# A nanobody at the strands and helices of PqqD

The target was coenzyme PQQ synthesis protein D (PqqD) from Bacteroidota. Its binding site combined exposed strands, their adjoining loops and a neighbouring helical surface.

Target sequence: MKIREEFKVREMAGEHVIVMPGRGGAADMTRIVSLNPSSMYLWEKLRGREFTAADAALLLTERYEVDADTARKDAGRWIASLAECGIVEE

Starting nanobody: EVQLVESGGGLVKPGGSLRLSCAASGFTFSDYIMAWFRQAPGKEREFVSAILRGGGAFYVDSVKGRFTISRDNAKNSLYLQMNSLRAEDTAVYYCAAQLNDIGFGPLKEYWGQGTLVTVSS

Folding the sequences together gives this model.
Amino acid sequence: MKIREEFKVREMAGEHVIVMPGRGGAADMTRIVSLNPSSMYLWEKLRGREFTAADAALLLTERYEVDADTARKDAGRWIASLAECGIVEE
Amino acid sequence: EVQLVESGGGLVKPGGSLRLSCAASGFTFSDYIMAWFRQAPGKEREFVSAILRGGGAFYVDSVKGRFTISRDNAKNSLYLQMNSLRAEDTAVYYCAAQLNDIGFGPLKEYWGQGTLVTVSS
Repeated sequence: MKIREEFKVREMAGEHVIVMPGRGGAADMTRIVSLNPSSMYLWEKLRGREFTAADAALLLTERYEVDADTARKDAGRWIASLAECGIVEE
Repeated sequence: EVQLVESGGGLVKPGGSLRLSCAASGFTFSDYIMAWFRQAPGKEREFVSAILRGGGAFYVDSVKGRFTISRDNAKNSLYLQMNSLRAEDTAVYYCAAQLNDIGFGPLKEYWGQGTLVTVSS
């Protein structure tokens, strides 16, 4: 999977956000999504390249004191959130 | 339980001004990103402006320099000052509250019912 190139992180007043464009349907609306420090770490390491859930989990274990099972769950949750927002592509 | 109630819409001539308000209840206002969206007749809802928890503001290019978003956390209120109004600004304006932290639970998004702004000669 890959982070779609049209999405940019903007930083203001200590917050990191993405302004989400509408997807073209009446139910699609612009959203503002927030990235915390660990989300920004994964974003900076993974943007512009192909990656898997395992890649994201490994990055978490390299930066944080987390076990492999916790890192896999957190990476999966992170990817699921991005997919729900339409930020990642296969 | 969550309520967002917009007010301040009305009929105004081109070049005029309006101030929209949104009264919020049922959630911790200071924890949410607050935003204004609008929907013109026959068009899709579009982003107008957002204000972050720390006060940083974003605007769509077409309203920069004319609209000012603000929030008052003590009054649980969001505002949009609209100056130099144009016919193209005619729309229903919606208040939104968003708690959309990537990787942390379900995304939360709440909407008001809207207030109509008509800019006409």

All structures and changes in binding described here were computed, and none was measured. Residues were numbered sequentially along each chain, without an antibody scheme. Each step altered the template, meaning the best binder so far, in its binding loops (CDRs).

## Contacts made by CDR2 and CDR3

The first step changed phenylalanine 58 to glutamine and glutamine 98 to tryptophan. The phenylalanine had rested on target Arg10, Met12 and Val17, while the glutamine touched target Arg31 and hydrogen-bonded to the backbone of Thr30 and Ile32. This variant's predicted affinity was lower than the template's. No reliable pose emerged; lost hydrogen bonds or lost packing could each have been responsible.

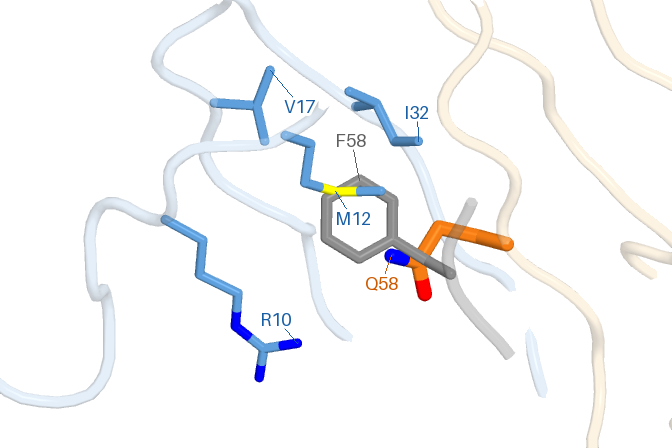
Phenylalanine 58 to glutamine near target Arg10, Met12 and Val17, with the old side chain gray, the new one orange and target residues blue. The close-ups each come from a single predicted structure, whose polar contacts are dashed; the text counts only contacts that most of the models share.

Changing leucine 107 to asparagine replaced a side chain lying against target Glu84. The computed verdict for binding was no real change, and the template stayed. Asparagine found no lasting partner, suggesting that the leucine contact mattered little.

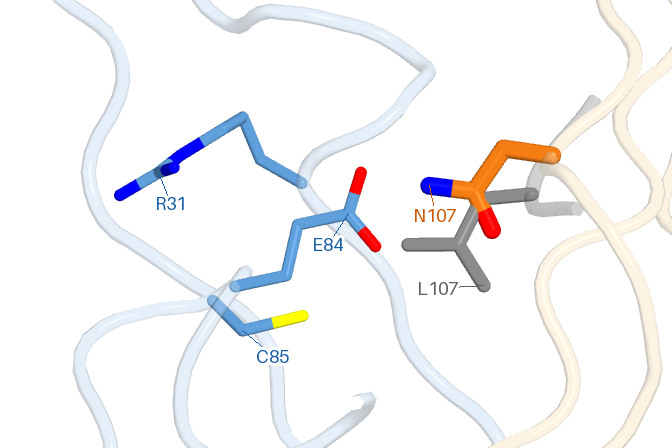
Leucine 107 to asparagine near target Arg31, Glu84 and Cys85.

Next came arginine 53 to glutamine, where arginine had made a salt bridge and a backbone hydrogen bond with target Glu15. With glutamine in place, modelled engagement was worse. The pose was uncertain, but a neutral side chain could not form the salt bridge, a likely cause.

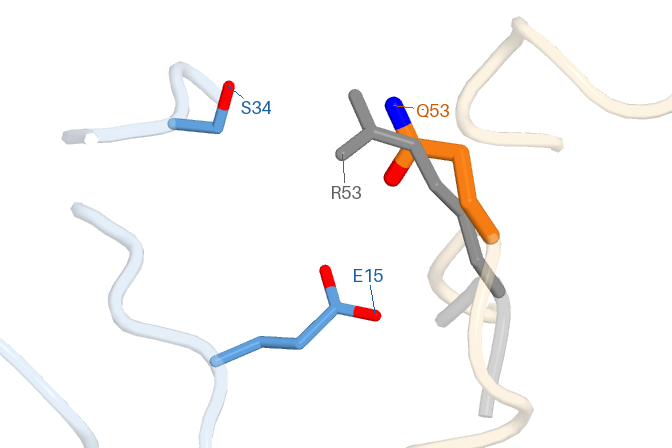
Arginine 53 to glutamine near target Glu15 and Ser34.

Changing leucine 52 to isoleucine reshaped a contact with target Glu15 and Val17. Afterwards, predicted affinity was about the same, and the replacement was not kept. Isoleucine touched target Met12 and Glu15, apparently trading one hydrophobic contact for another.

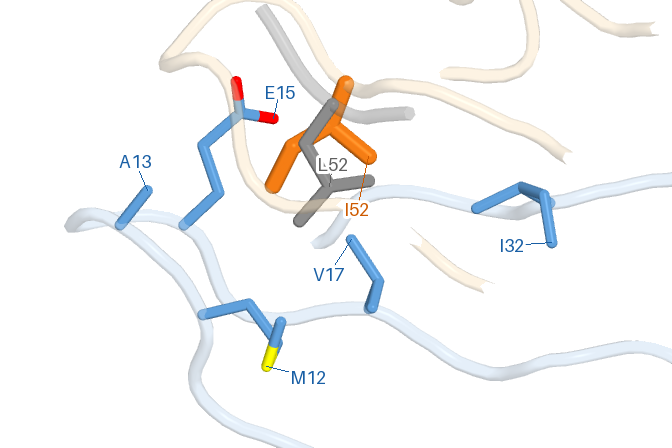
Leucine 52 to isoleucine near target Met12, Glu15 and Val17.

## CDR3 along the target strand

The next step changed asparagine 100 to leucine. Asparagine had touched target Val33, hydrogen-bonded to the Ile32 backbone and paired backbone to backbone with Ser34. The binder's modelled hold was essentially unchanged, so asparagine stayed. Leucine lost the bond to target Ile32 but added packing there and on Arg31, perhaps in compensation.

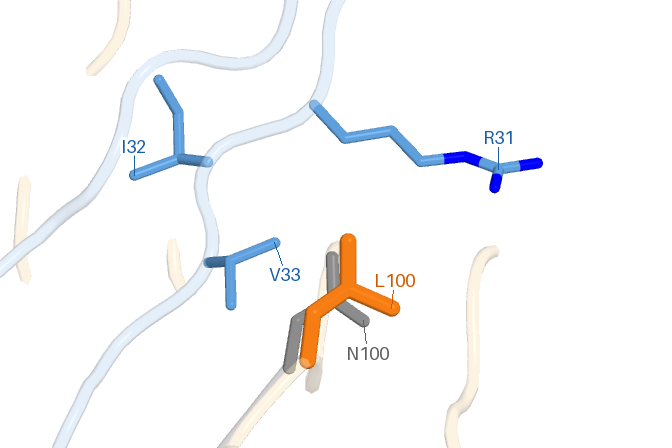
Asparagine 100 to leucine near target Arg31, Ile32 and Val33.

Alanine 57 to aspartate came together with isoleucine 102 to leucine. Alanine had grazed target Met12; isoleucine had nestled against target Val33, Trp78, Ser81 and Leu82, with backbone bonds to Ser34 and Ser39. Under this pair, predicted affinity held steady, and neither was kept. Aspartate remained peripheral, while leucine exchanged target Trp78 for Leu35 and lost the Ser39 bond, at no evident net cost to the pair.

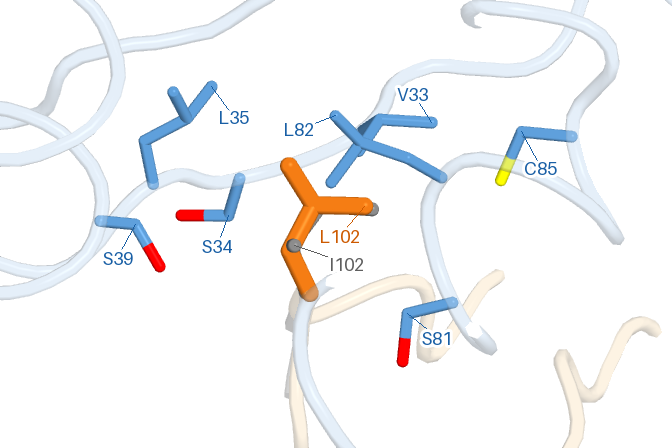
Isoleucine 102 to leucine near target Val33, Leu35, Ser81 and Leu82.

## Around target Met12 and Glu15

Changing glycine 54 to tyrosine added a ring where only the backbone had bonded to target Glu15. The variant's predicted affinity was similar, leaving the template in place. Tyrosine kept that bond and leaned on the glutamate, a gain possibly offset as binder Ala50 and Gln98 lost contacts with target Ile32.

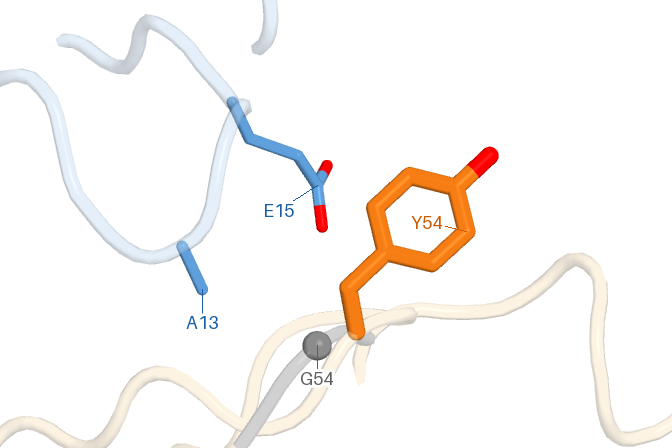
Glycine 54 to tyrosine near target Ala13 and Glu15.

Isoleucine 33 to valine, in CDR1, accompanied leucine 52 to alanine. The isoleucine had touched target Ile32, and the leucine target Glu15 and Val17. When both replacements were introduced, the computed verdict was impaired binding. No dependable structure resulted, but shortening both side chains plausibly left the interface underfilled.

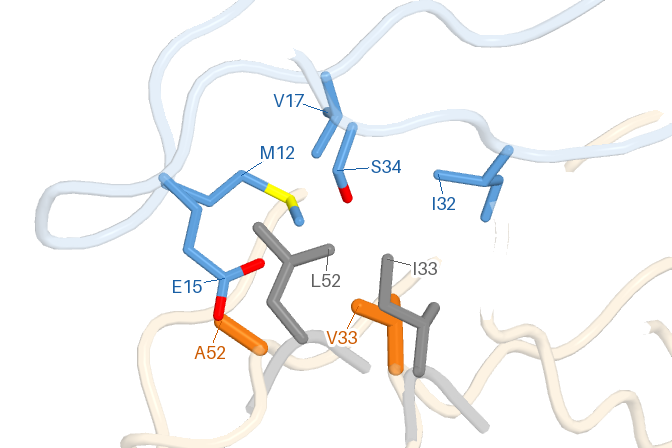
Leucine 52 to alanine and isoleucine 33 to valine near target Glu15, Val17 and Ile32.

Phenylalanine 58 to histidine altered the ring resting on target Arg10, Met12 and Val17. With histidine in place, the target was predicted to be engaged about as well as by the template, which was retained. Histidine touched target Met12 and Val19, suggesting that this patch accepted more than one packing arrangement.

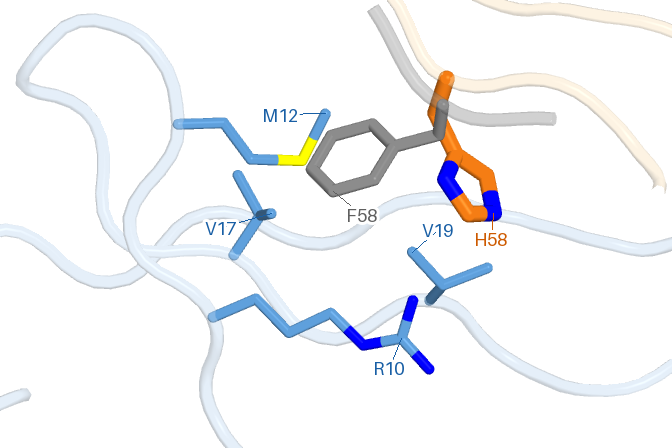
Phenylalanine 58 to histidine near target Arg10, Met12, Val17 and Val19.

Another step combined phenylalanine 58 to lysine with glutamine 98 to arginine, replacing that same ring and the amide bonded to target Thr30 and Ile32. After these replacements, predicted affinity was lower. The binder could not be placed confidently; either new positive charge might have been unwelcome near target Arg10 or Arg31.

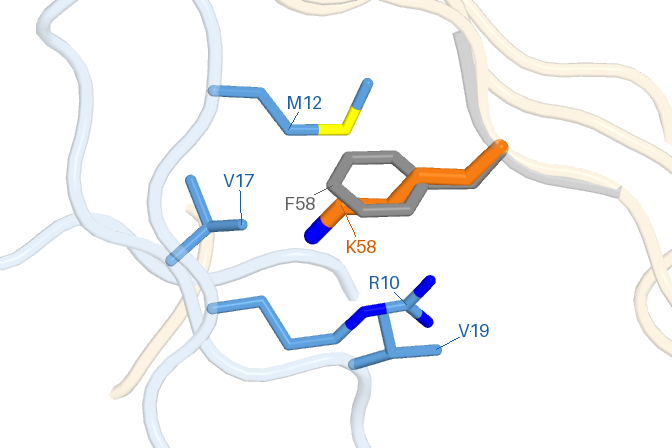
Phenylalanine 58 to lysine, overlaid on the earlier design's pose, near target Arg10, Met12 and Val17.

## CDR3 between strand and helix

Asparagine 100 to aspartate was paired with glutamate 109 to glutamine. The asparagine had followed target Ile32 to Ser34, and the glutamate had touched target Arg31. This variant's modelled hold was weaker, and its pose unresolved. Aspartate's side chain could not donate asparagine's hydrogen bond, though removing a negative charge beside the target arginine might also have hurt.

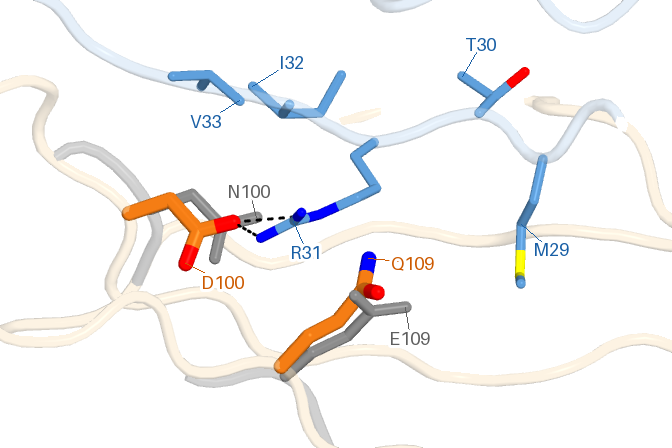
Asparagine 100 to aspartate and glutamate 109 to glutamine near target Arg31, Ile32 and Val33.

Aspartate 101 to threonine and glutamate 109 to tyrosine followed. The aspartate had only brushed target Ser34, while the glutamate lay against target Arg31. Under these replacements, computed affinity held steady, and neither was adopted. Threonine hydrogen-bonded to that serine and tyrosine to that arginine, but such bonds may only have repaid the cost of displacing water.

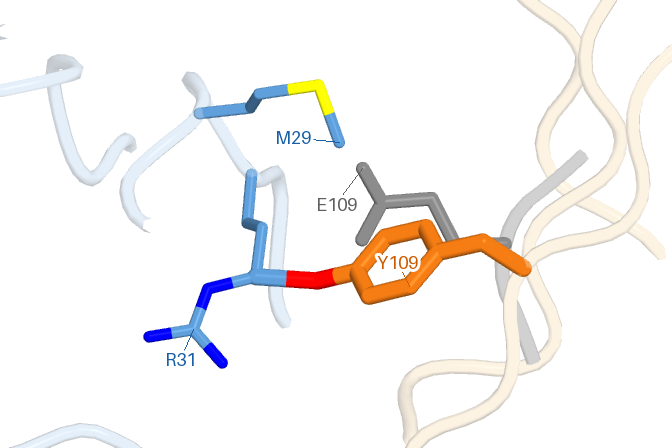
Glutamate 109 to tyrosine near target Met29 and Arg31.

Phenylalanine 58 to glutamate and aspartate 101 to serine replaced the ring on target Arg10, Met12 and Val17 and the faint contact with Ser34. The variant had lower predicted affinity than the template. Without a trustworthy pose, placing charge against a partly hydrophobic patch was only a possible explanation.

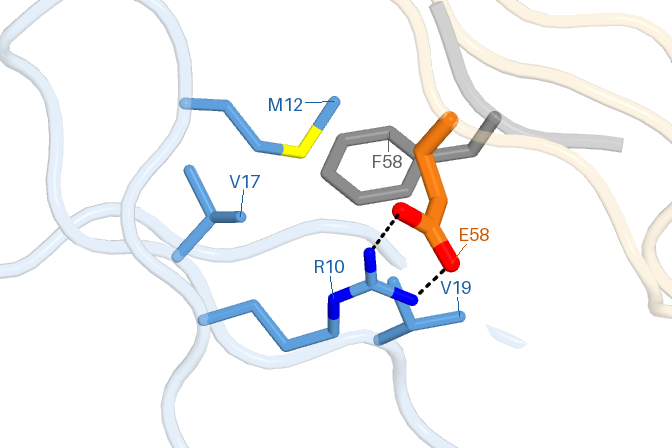
Phenylalanine 58 to glutamate near target Arg10, Met12 and Val17.

Glycine 103 to lysine changed a residue whose backbone had bonded to target Ser81. The computed verdict was poorer binding. No clear pose was found; the loop perhaps needed glycine's small size or backbone freedom beside the helix.

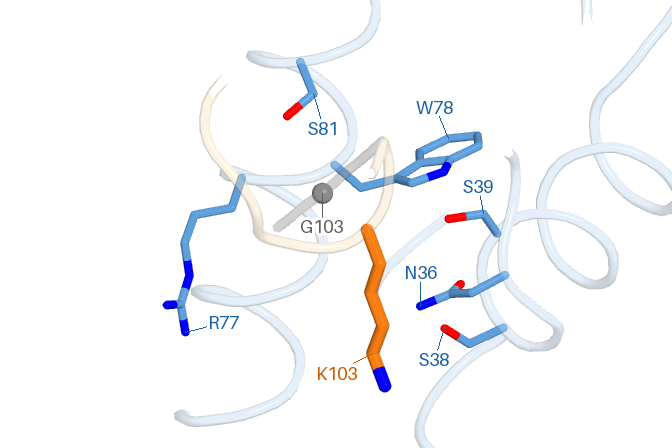
Glycine 103 to lysine near target Arg77, Trp78 and Ser81.

## CDR2 beside target Met12

Phenylalanine 58 to leucine put an aliphatic side chain where the ring had met target Arg10, Met12 and Val17. With leucine in place, modelled engagement was better, and this design became the template. Of those partners, leucine kept only Met12, so the contacts did not explain the gain. A smaller hydrophobic group may simply have fitted more comfortably.

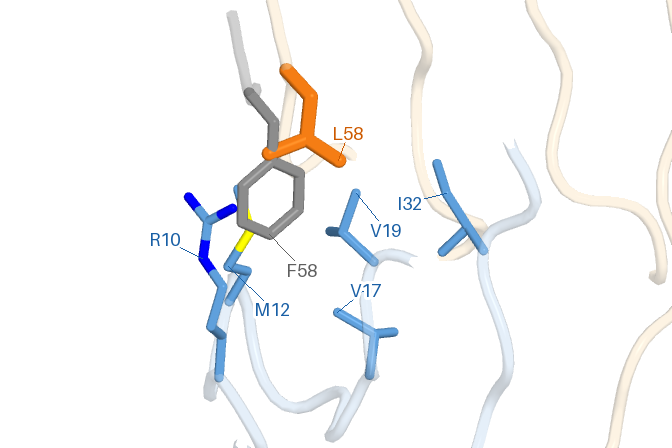
Phenylalanine 58 to leucine near target Arg10, Met12 and Val17.

## CDR3 around target Val33

On this template, asparagine 100 to valine replaced the residue running along target Ile32, Val33 and Ser34. After the replacement, predicted affinity was lower. Valine kept the latter contacts but lost the hydrogen bond to target Ile32. It lacked the extra packing that leucine had supplied here, which probably left the loss uncompensated.

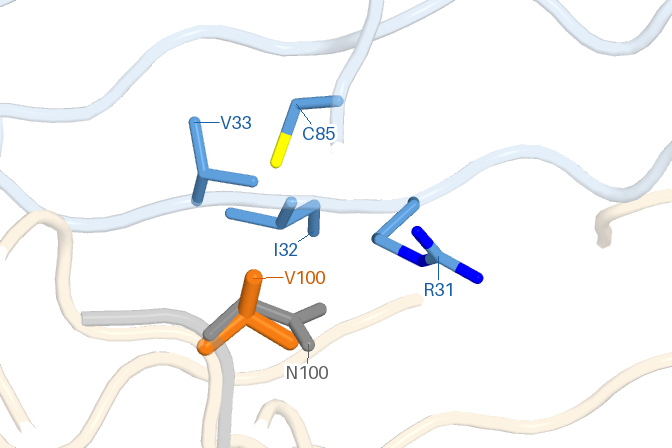
Asparagine 100 to valine near target Arg31, Ile32 and Val33.

Isoleucine 102 to leucine then returned alone, at the contact with target Val33, Trp78, Ser81 and Leu82. The binder's modelled hold was weaker. Leucine again exchanged target Trp78 for Leu35, suggesting that isoleucine's shape suited this surface better. The earlier neutral result had involved another template and an accompanying replacement, either of which might have masked a cost.

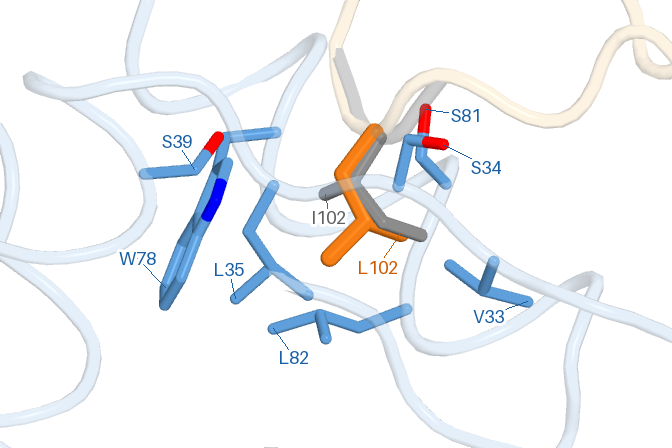
Isoleucine 102 to leucine near target Val33, Leu35, Trp78 and Leu82.

## Polar surfaces of the site

Phenylalanine 104 to glutamine replaced a ring lying against target Asn36. Under this replacement, predicted affinity went up, and glutamine joined the template. It scarcely reached the asparagine, so no new contact accounted for the gain. A polar side chain perhaps suited these surroundings better.

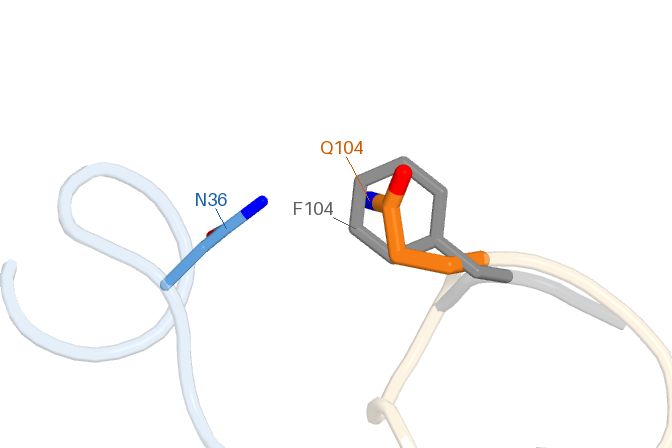
Phenylalanine 104 to glutamine near target Asn36.

Glycine 54 to lysine came with leucine 107 to proline. The glycine backbone had bonded to target Glu15, and in this template the leucine touched target Glu84 and Cys85. The variant's predicted affinity was higher, and both replacements were kept. Lysine retained the bond and lay against target Glu15, proline only skimmed target Glu84, and binder Asn100 lost its bond to target Ile32. Charge attraction from lysine or loop stiffening by proline might have helped, but neither replacement was tested alone.

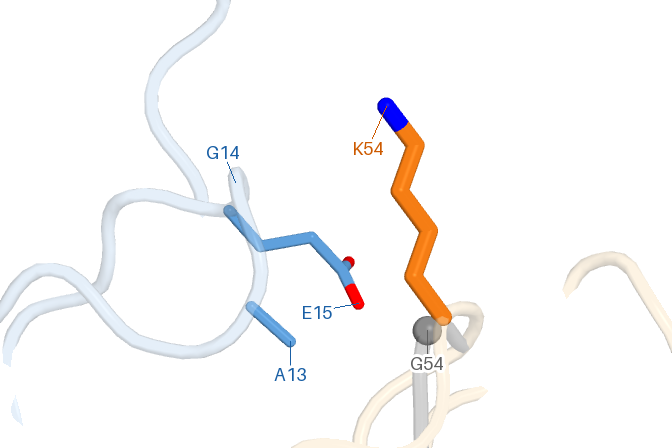
Glycine 54 to lysine near target Ala13, Gly14 and Glu15.

## The interface as a whole

The best design carried glycine 54 to lysine, phenylalanine 58 to leucine, phenylalanine 104 to glutamine and leucine 107 to proline. It was predicted to bind far better than the starting nanobody, with moderate confidence in its modelled interface.

Final sequence: EVQLVESGGGLVKPGGSLRLSCAASGFTFSDYIMAWFRQAPGKEREFVSAILRKGGALYVDSVKGRFTISRDNAKNSLYLQMNSLRAEDTAVYYCAAQLNDIGQGPPKEYWGQGTLVTVSS

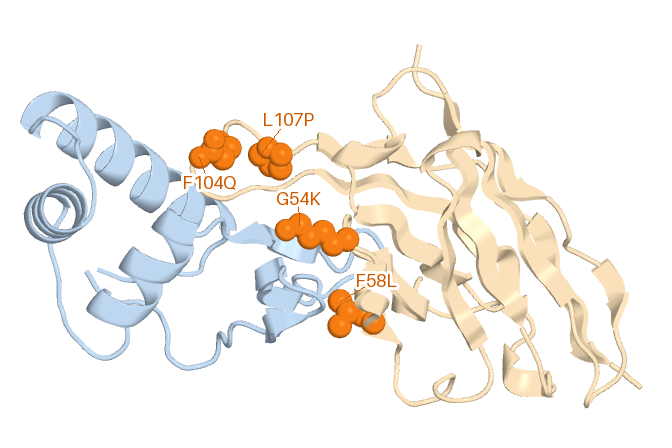
The whole final complex, with the target pale blue, the binder pale orange and side chains differing from the start as orange spheres.

In the binder's CDR3, the predictions favored Gln98 bonding to the target backbone, Asn100 and Ile102 pairing their backbones with target Ser34, and Gly103 beside target Ser81. Isoleucine at 102 also reached target Trp78. Leucine was tolerated at binder position 100, and glutamine was preferred to phenylalanine at 104.

In the other loops, they favored hydrophobic binder residues Ile33, Leu52 and Leu58 over target Ile32, Val17 and Met12, and the binder's positive Arg53 beside target Glu15. Binder Lys54 and Pro107 were supported only as a pair.

The predictions argued against neutralizing binder Arg53, or placing valine at 100, leucine at 102 or lysine at 103. Less certainly, because the replacements came in pairs, they disfavored charge or glutamine at 58, bulky residues at 98, aspartate at 100 with glutamine at 109, and shrinking 33 and 52 together. Overall, suitable shape and charge appeared to matter more than added contacts.